# Minibinder mutations along a strand of a Chloroflexota hydrolase-family protein

The target was a phospholipase/carboxylesterase/thioesterase domain-containing protein from Chloroflexota: MSHVLACSLADRIAAIGGVSGAYNYPPDQCDPTRPVPFILFHGTEDATIPYNGGVLKPYNITYPSIPDFTAAWADKNQFSKTTSIPQEGEISSVSYTHCTQNADVVLYTIFGGGHTWPGDTPAATPTWGYTTQQIDATRLMWQFFEQHPLPASE

The starting design was a 93-residue minibinder: RRLTLREAVKEIVKEFGKNFKLIFFLSENGVIIRVFDKDESDDSPAGSINFYLQPLDPSKKLPVPPVTGSGPNSFPGFPRVDLDELLKILKNN

Co-folded model of the target and the binder:
Amino acid sequence: MSHVLACSLADRIAAIGGVSGAYNYPPDQCDPTRPVPFILFHGTEDATIPYNGGVLKPYNITYPSIPDFTAAWADKNQFSKTTSIPQEGEISSVSYTHCTQNADVVLYTIFGGGHTWPGDTPAATPTWGYTTQQIDATRLMWQFFEQHPLPASE
Amino acid sequence: RRLTLREAVKEIVKEFGKNFKLIFFLSENGVIIRVFDKDESDDSPAGSINFYLQPLDPSKKLPVPPVTGSGPNSFPGFPRVDLDELLKILKNN
């Protein structure tokens, strides 16, 4: 869906942030003009967009697991270093760095998290599941964007 | 040639505006465009992808409206703007 067009407009986009998304492009069908930094947040108990992949019912489109998509995006960005922070409380992360043009790829996994925005105010009746208060996705996403400016044109 | 920030915003609106809902946030250094399903409320922030775009000239600061917000439907210090206001602000970028 939207991430496929981001692949097509890669030279215009400095960085991408996704929260509980479904990323249905095969990596082999995307040939961006530059590698694009990408930060992702996803709950392991997301009942709307399962962490382990599946089918988007309205569209019958198969999508990979969030970790597999993240790794494939990082592979296209030609990462050479992986840093994993094991689960601490509800959060683990993996960072793929030393990419072409500083195009880091980062996944935050929220164990027990639902289809929610990390750090948001929890609903009184949480239809979308559990909202972690351990991290703030808005703050982390903005910090990531600031650290990944669009490369200068020559 | 690389598109200006204004041109890039217009291209994203052209590509996504028919089938998706878009929300725009403005900072002095660039624009964030949030894209999500047209059937979802603005108050349902999950299930979104956020694109960060910058001006071609990084020394040029964008005028930022005085309103600030918090939570997922805003970025602190980055007011939400409508498309017409955004395009007016970006006229020379």

At the site, the binder's third strand and the residue just before it paired, backbone to backbone, with a target strand running from A14 to V19. On one side, the binder's first helix and nearby loops met target L5, L9 and R12. On the other, its second strand and further loops met target W117 and a helix carrying M141, W142 and F145.

All structures and outcomes here came from computational prediction, and nothing was measured in an assay. Each trial mutated the best design so far, called the template, and was compared with it.

## The paired strand and its flanks

Trial 1 combined R2K and N50F, and computed binding stayed about level, so the template was unchanged. Binder N50, in the third strand, had used both its backbone and its side chain to hydrogen bond with the backbone of target G17. Phenylalanine kept the strand pairing and traded the side-chain bond for packing against target G17 and W117, while binder R34 came off W117. Near the binder's N terminus, K2 only grazed target R12 and S153.

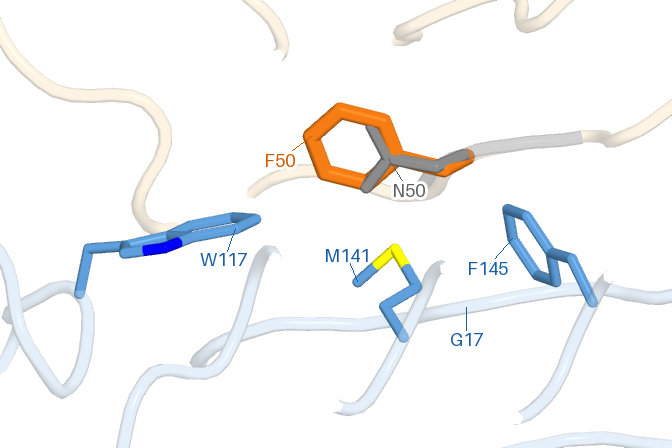
Binder mutation N50F is shown with the old side chain in gray, the new one in orange, and target G17, W117, M141 and F145 in blue. These views use one predicted model apiece and draw its polar contacts as dashes; the discussion ignores those that don't recur across predictions.

Trial 2 made E15Y and Q54W, and the modelled interaction got weaker, so both were dropped. In the first helix, binder position 15 moved from target L5 to M1. Binder Q54, just past the third strand, had rested on target A14 and P149 and hydrogen bonded to the backbone of L150. Tryptophan lay against P149 and L150 and made a backbone hydrogen bond to target R12, but lost the bond to L150. That loss may have mattered, although neither mutation was tested alone.

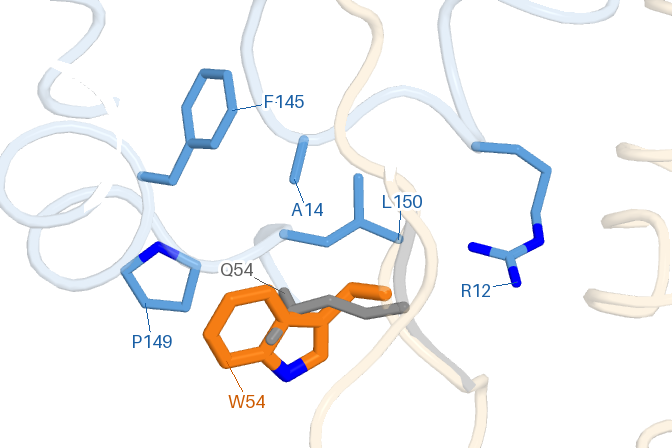
Binder mutation Q54W is shown with target R12, A14, F145, P149 and L150.

In trial 3, N50V was predicted to be tolerated, without displacing the template. Valine, a good strand former, kept the backbone pairing with target G17 and sat against M141 and F145. Nearby, binder G47 lost its backbone bond to target V19. Together with N50F, this suggested that the asparagine's side-chain hydrogen bond was replaceable.

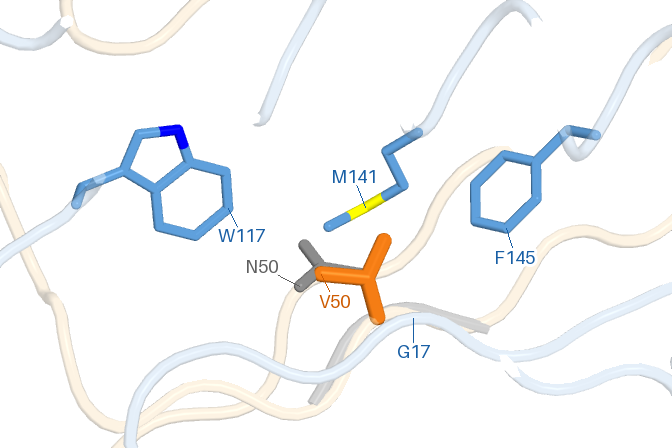
Binder mutation N50V is shown with target G17, W117, M141 and F145.

Trial 4, S48H, scored about the same as the template and was not kept. This third-strand position retained its backbone bond to target V19, and the histidine ring added contact with target W117. Binder P45 shifted from target W117 to W128, so the new contact may simply have replaced an old one.

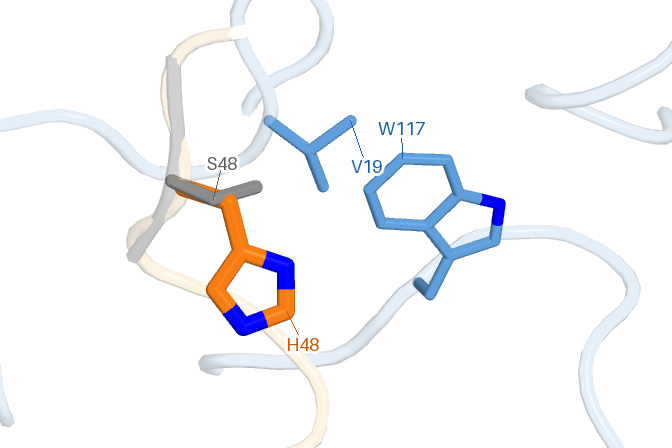
Binder mutation S48H is shown beside target V19 and W117.

Trial 5 paired R2E with L56I, which left computed binding essentially unchanged, and neither was retained. Binder R2 had been close to target R12, another positive charge. Glutamate formed a salt bridge with R12 but lay near the negative D11, so attraction and repulsion may have offset each other. At binder loop position 56, isoleucine leaned on R12 as leucine had.

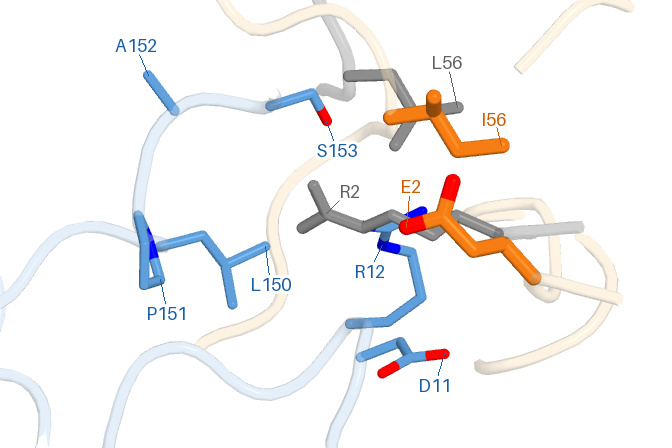
Binder mutations R2E and L56I are shown with target D11, R12 and L150 through S153.

Trial 6 introduced Y52A, which was predicted to be tolerated and left the template in place. The third-strand tyrosine had covered target A14, W142 and F145. Alanine packed only against F145 but preserved the backbone bonds to A14 and A15, while binder F51 gained contact with target L5. The pairing therefore seemed to matter more here than the aromatic ring.

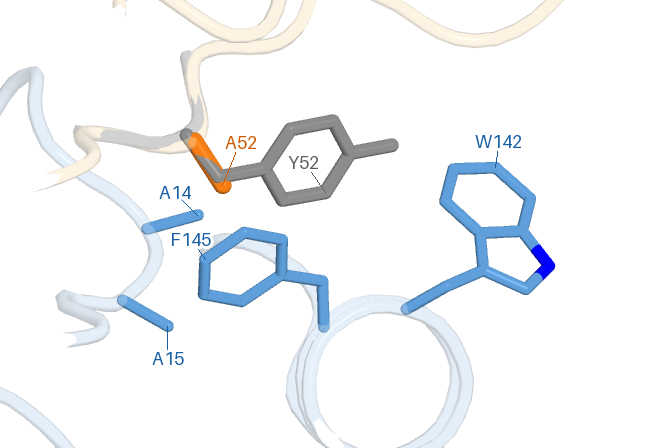
Binder mutation Y52A is shown with target A14, A15, W142 and F145.

## The first helix

In trial 7, F16V made the modelled interaction stronger and became the template. Binder F16, in the first helix, had only brushed target L5, whereas valine settled against it. Binder I12 also reached L5, and binder I49 exchanged target I16 for S2 and Y23. A plausible reading was that the smaller hydrophobic side chain let the two helices fit together more closely.

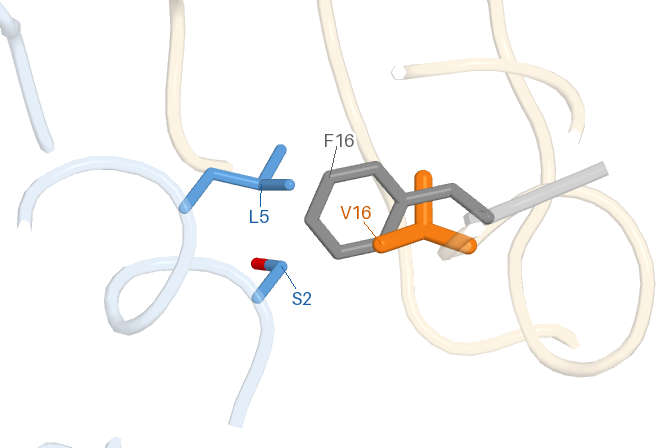
Binder mutation F16V is shown with target S2 and L5.

Trial 8 added E15R and V35K to that template, with no appreciable change in predicted affinity, and neither was carried forward. Binder R15 kept the glutamate's contact with target L5, extended to L9 and hydrogen bonded to S8, while binder I12 lost L5. In the second strand, binder K35 touched target S2 as valine had. Arginine and lysine have long aliphatic stems, which may explain why both could still pack here.

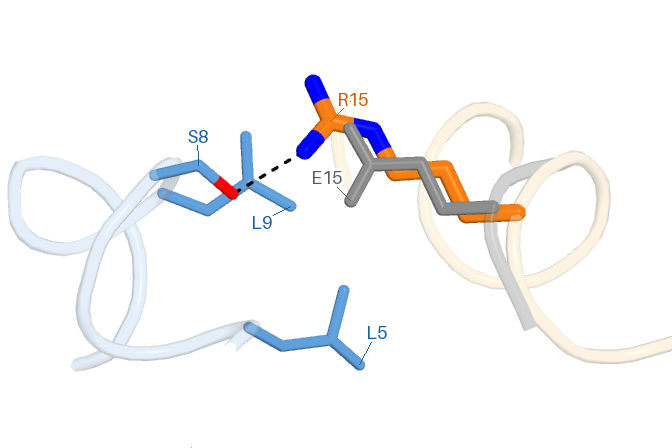
Binder mutation E15R is shown with target L5, S8 and L9.

## The loops and strands facing target W117 and R12

Trial 9 tested N73K, and the modelled interaction held steady, leaving the template as it was. The binder's loop asparagine had lain against target W117 and hydrogen bonded to D120. Lysine kept the W117 contact and formed a salt bridge with D120. Pairing charges carries a cost in lost hydration, which may be why the exchange brought no clear gain.

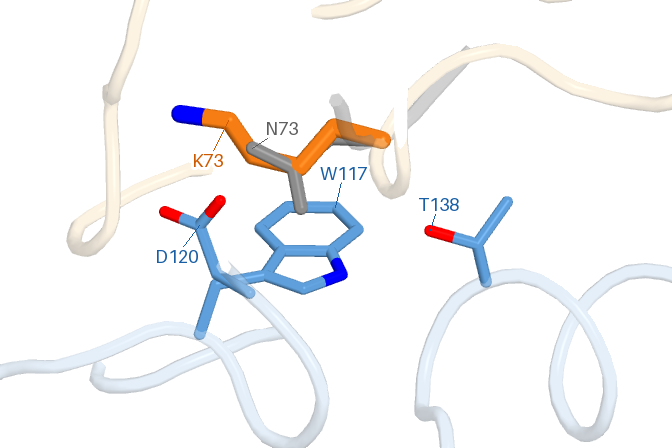
Binder mutation N73K is shown with target W117, D120 and T138.

Trial 10 combined R34S and L56Y, and computed binding went down sharply, so the pair was discarded. Binder R34 had reached from the second strand to target W117, where an arginine can lie along the indole ring, but serine made no stable contact. Binder Y56 stayed on target R12 and added a hydrogen bond to D11. Meanwhile, binder R2 and L3 stopped packing against R12, and binder V35 left target S2. Either mutation, or both, could have caused the drop.

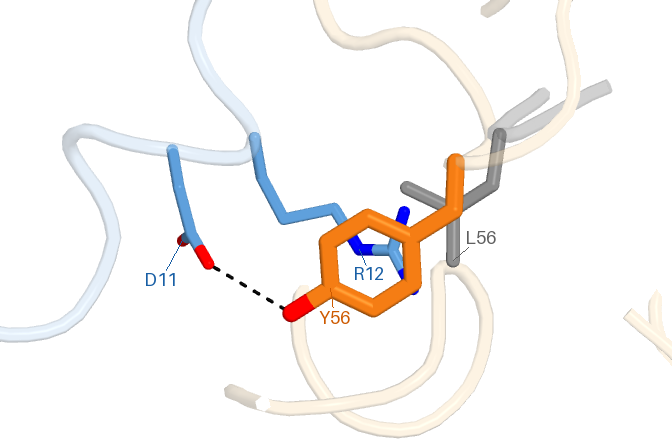
Binder mutation L56Y is shown beside target D11 and R12.

In trial 11, A46G was predicted to be tolerated but was not adopted. The alanine, in the loop before the third strand, had rested on target H115 and T116, while glycine only skimmed V19, S20 and H115. Binder P45 moved from target W117 to T116 and W128, perhaps making up for the missing methyl group.

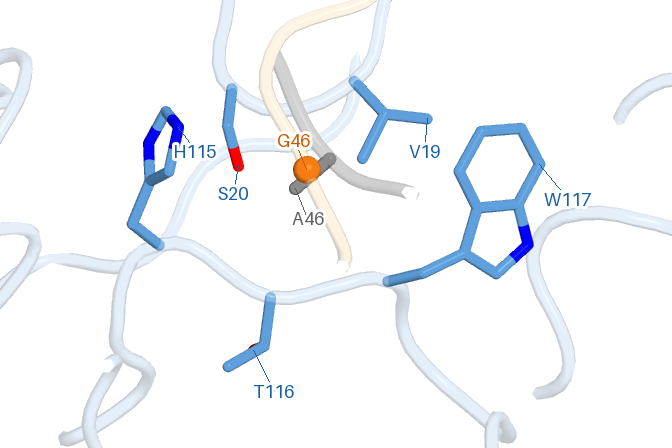
Binder mutation A46G is shown with target V19, S20, H115, T116 and W117.

Trial 12, S44T, scored level with the template, which stayed. In the same loop, serine had had no lasting contact with the target, and threonine reached target W128. This small addition at the rim apparently counted for little.

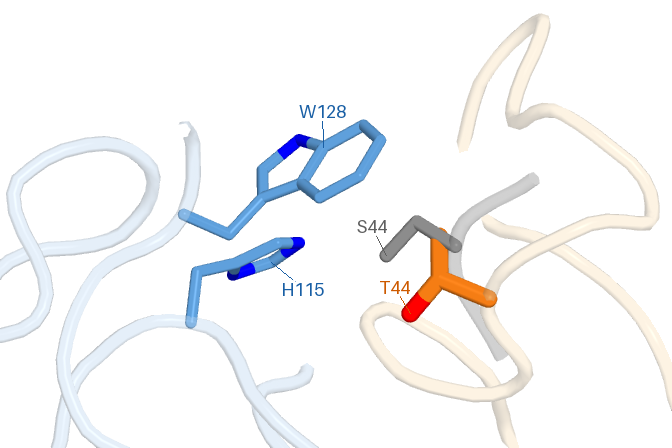
Binder mutation S44T is shown with target H115 and W128.

Trial 13 brought R2K together with P72N; the pair was expected to leave affinity about the same and was not kept. In this template, binder R2 had hydrogen bonded to target S153 and the backbone of D11, and lysine made only glancing contact with them. Binder P72, in a loop, had hardly reached target D120, and asparagine found no steady partner. Neither position appeared to contribute much.

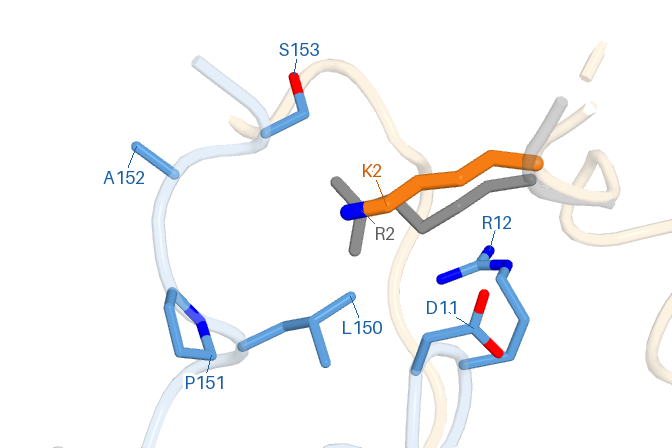
Binder mutation R2K is shown with target D11, R12 and L150 through S153.

Trial 14 made G47S and F78L, which together were predicted to be advantageous, and both entered the template. Binder S47 lay against target S20, replacing glycine's backbone bond to V19. In a later loop, binder L78 kept phenylalanine's contact with target W142, and binder S27 and I32 now reached that tryptophan too. Binder S44 also gained a hydrogen bond to target D120. The smaller leucine may have let its neighbours close around W142, but neither mutation was isolated, so the credit belonged to the pair.

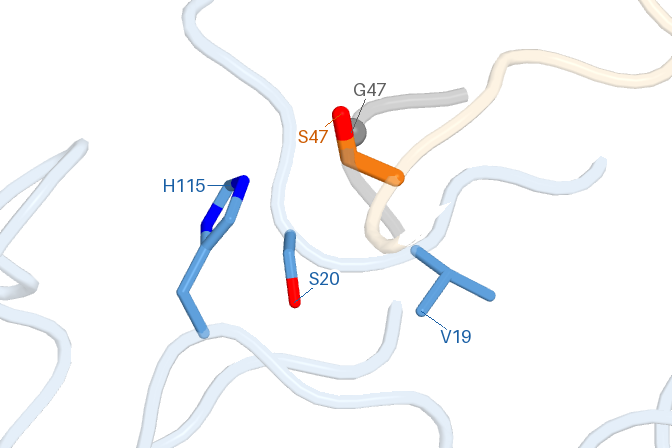
Binder mutation G47S is shown with target V19, S20 and H115.

Trial 15 combined A46S and L53R, which scored far below the new template and were dropped. Binder S46 retained only a trace of alanine's contact with target H115. Binder L53, in the third strand, had sat against target R12 and I13, and arginine kept both contacts and added L150. Binder L3 lost its backbone hydrogen bond to R12, although binder E11 gained a salt bridge to it. A positive charge beside R12 and the hydrophobic I13 was a plausible cause, but A46S could not be excluded.

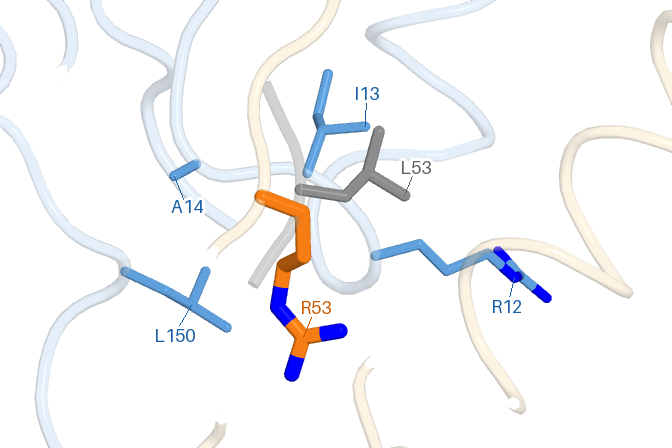
Binder mutation L53R is shown with target R12, I13, A14 and L150.

In trial 16, R34E was expected to reduce affinity and was not retained. Glutamate scarcely reached target W117, against which the arginine had lain. Farther away, binder L3, I12 and I49 lost their packing against target R12, L5 and H3, respectively. Serine had also lost W117 in trial 10, suggesting that arginine's length or charge suited this position. The same contact had vanished without penalty in trial 1, though binder F50 may have covered for it there.

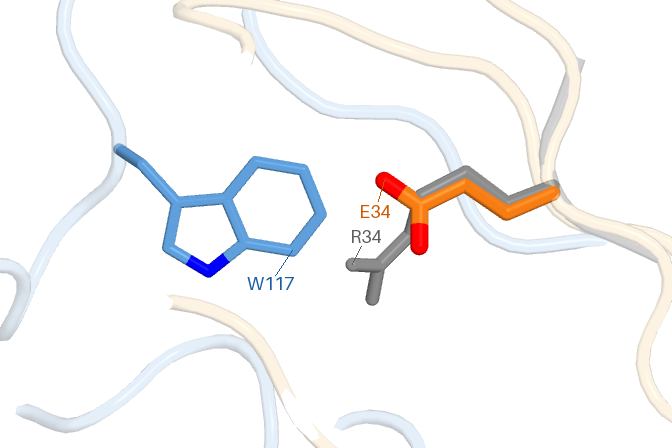
Binder mutation R34E is shown beside target W117.

## The whole interface

The best design came from trial 14, carried F16V, G47S and F78L, and scored above the start, with a confidently predicted interface: RRLTLREAVKEIVKEVGKNFKLIFFLSENGVIIRVFDKDESDDSPASSINFYLQPLDPSKKLPVPPVTGSGPNSFPGLPRVDLDELLKILKNN

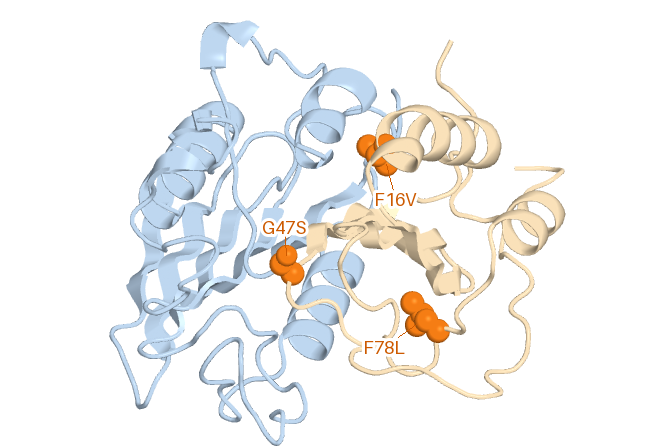
The final complex is shown with the target in pale blue, the binder in pale orange, and the side chains changed by F16V, G47S and F78L as orange spheres.

The predictions favored a binder whose positions 48, 50 and 52 paired through the backbone with target V19, G17, A15 and A14. Side chains there were fairly free to vary, with histidine tolerated at 48, phenylalanine or valine at 50, and alanine at 52. Beside that strand, they favored a compact hydrophobic valine at binder position 16 against target L5. They also favored, as a pair, serine at 47 against target S20 and leucine at 78 against target W142.

The predictions supported keeping binder R34 against target W117 and avoiding glutamate there. Less certainly, because the evidence came from double mutations, they favored a hydrophobic residue at binder position 53 and glutamine at 54. The combinations to avoid were E15Y with Q54W and, above all, R34S with L56Y and A46S with L53R. Both large drops, like the one with R34E, coincided with binder L3 losing some of its contact with target R12, so that corner looked worth preserving. New salt bridges from binder positions 2 and 73, and extra rim contact from 44, brought no clear predicted gain.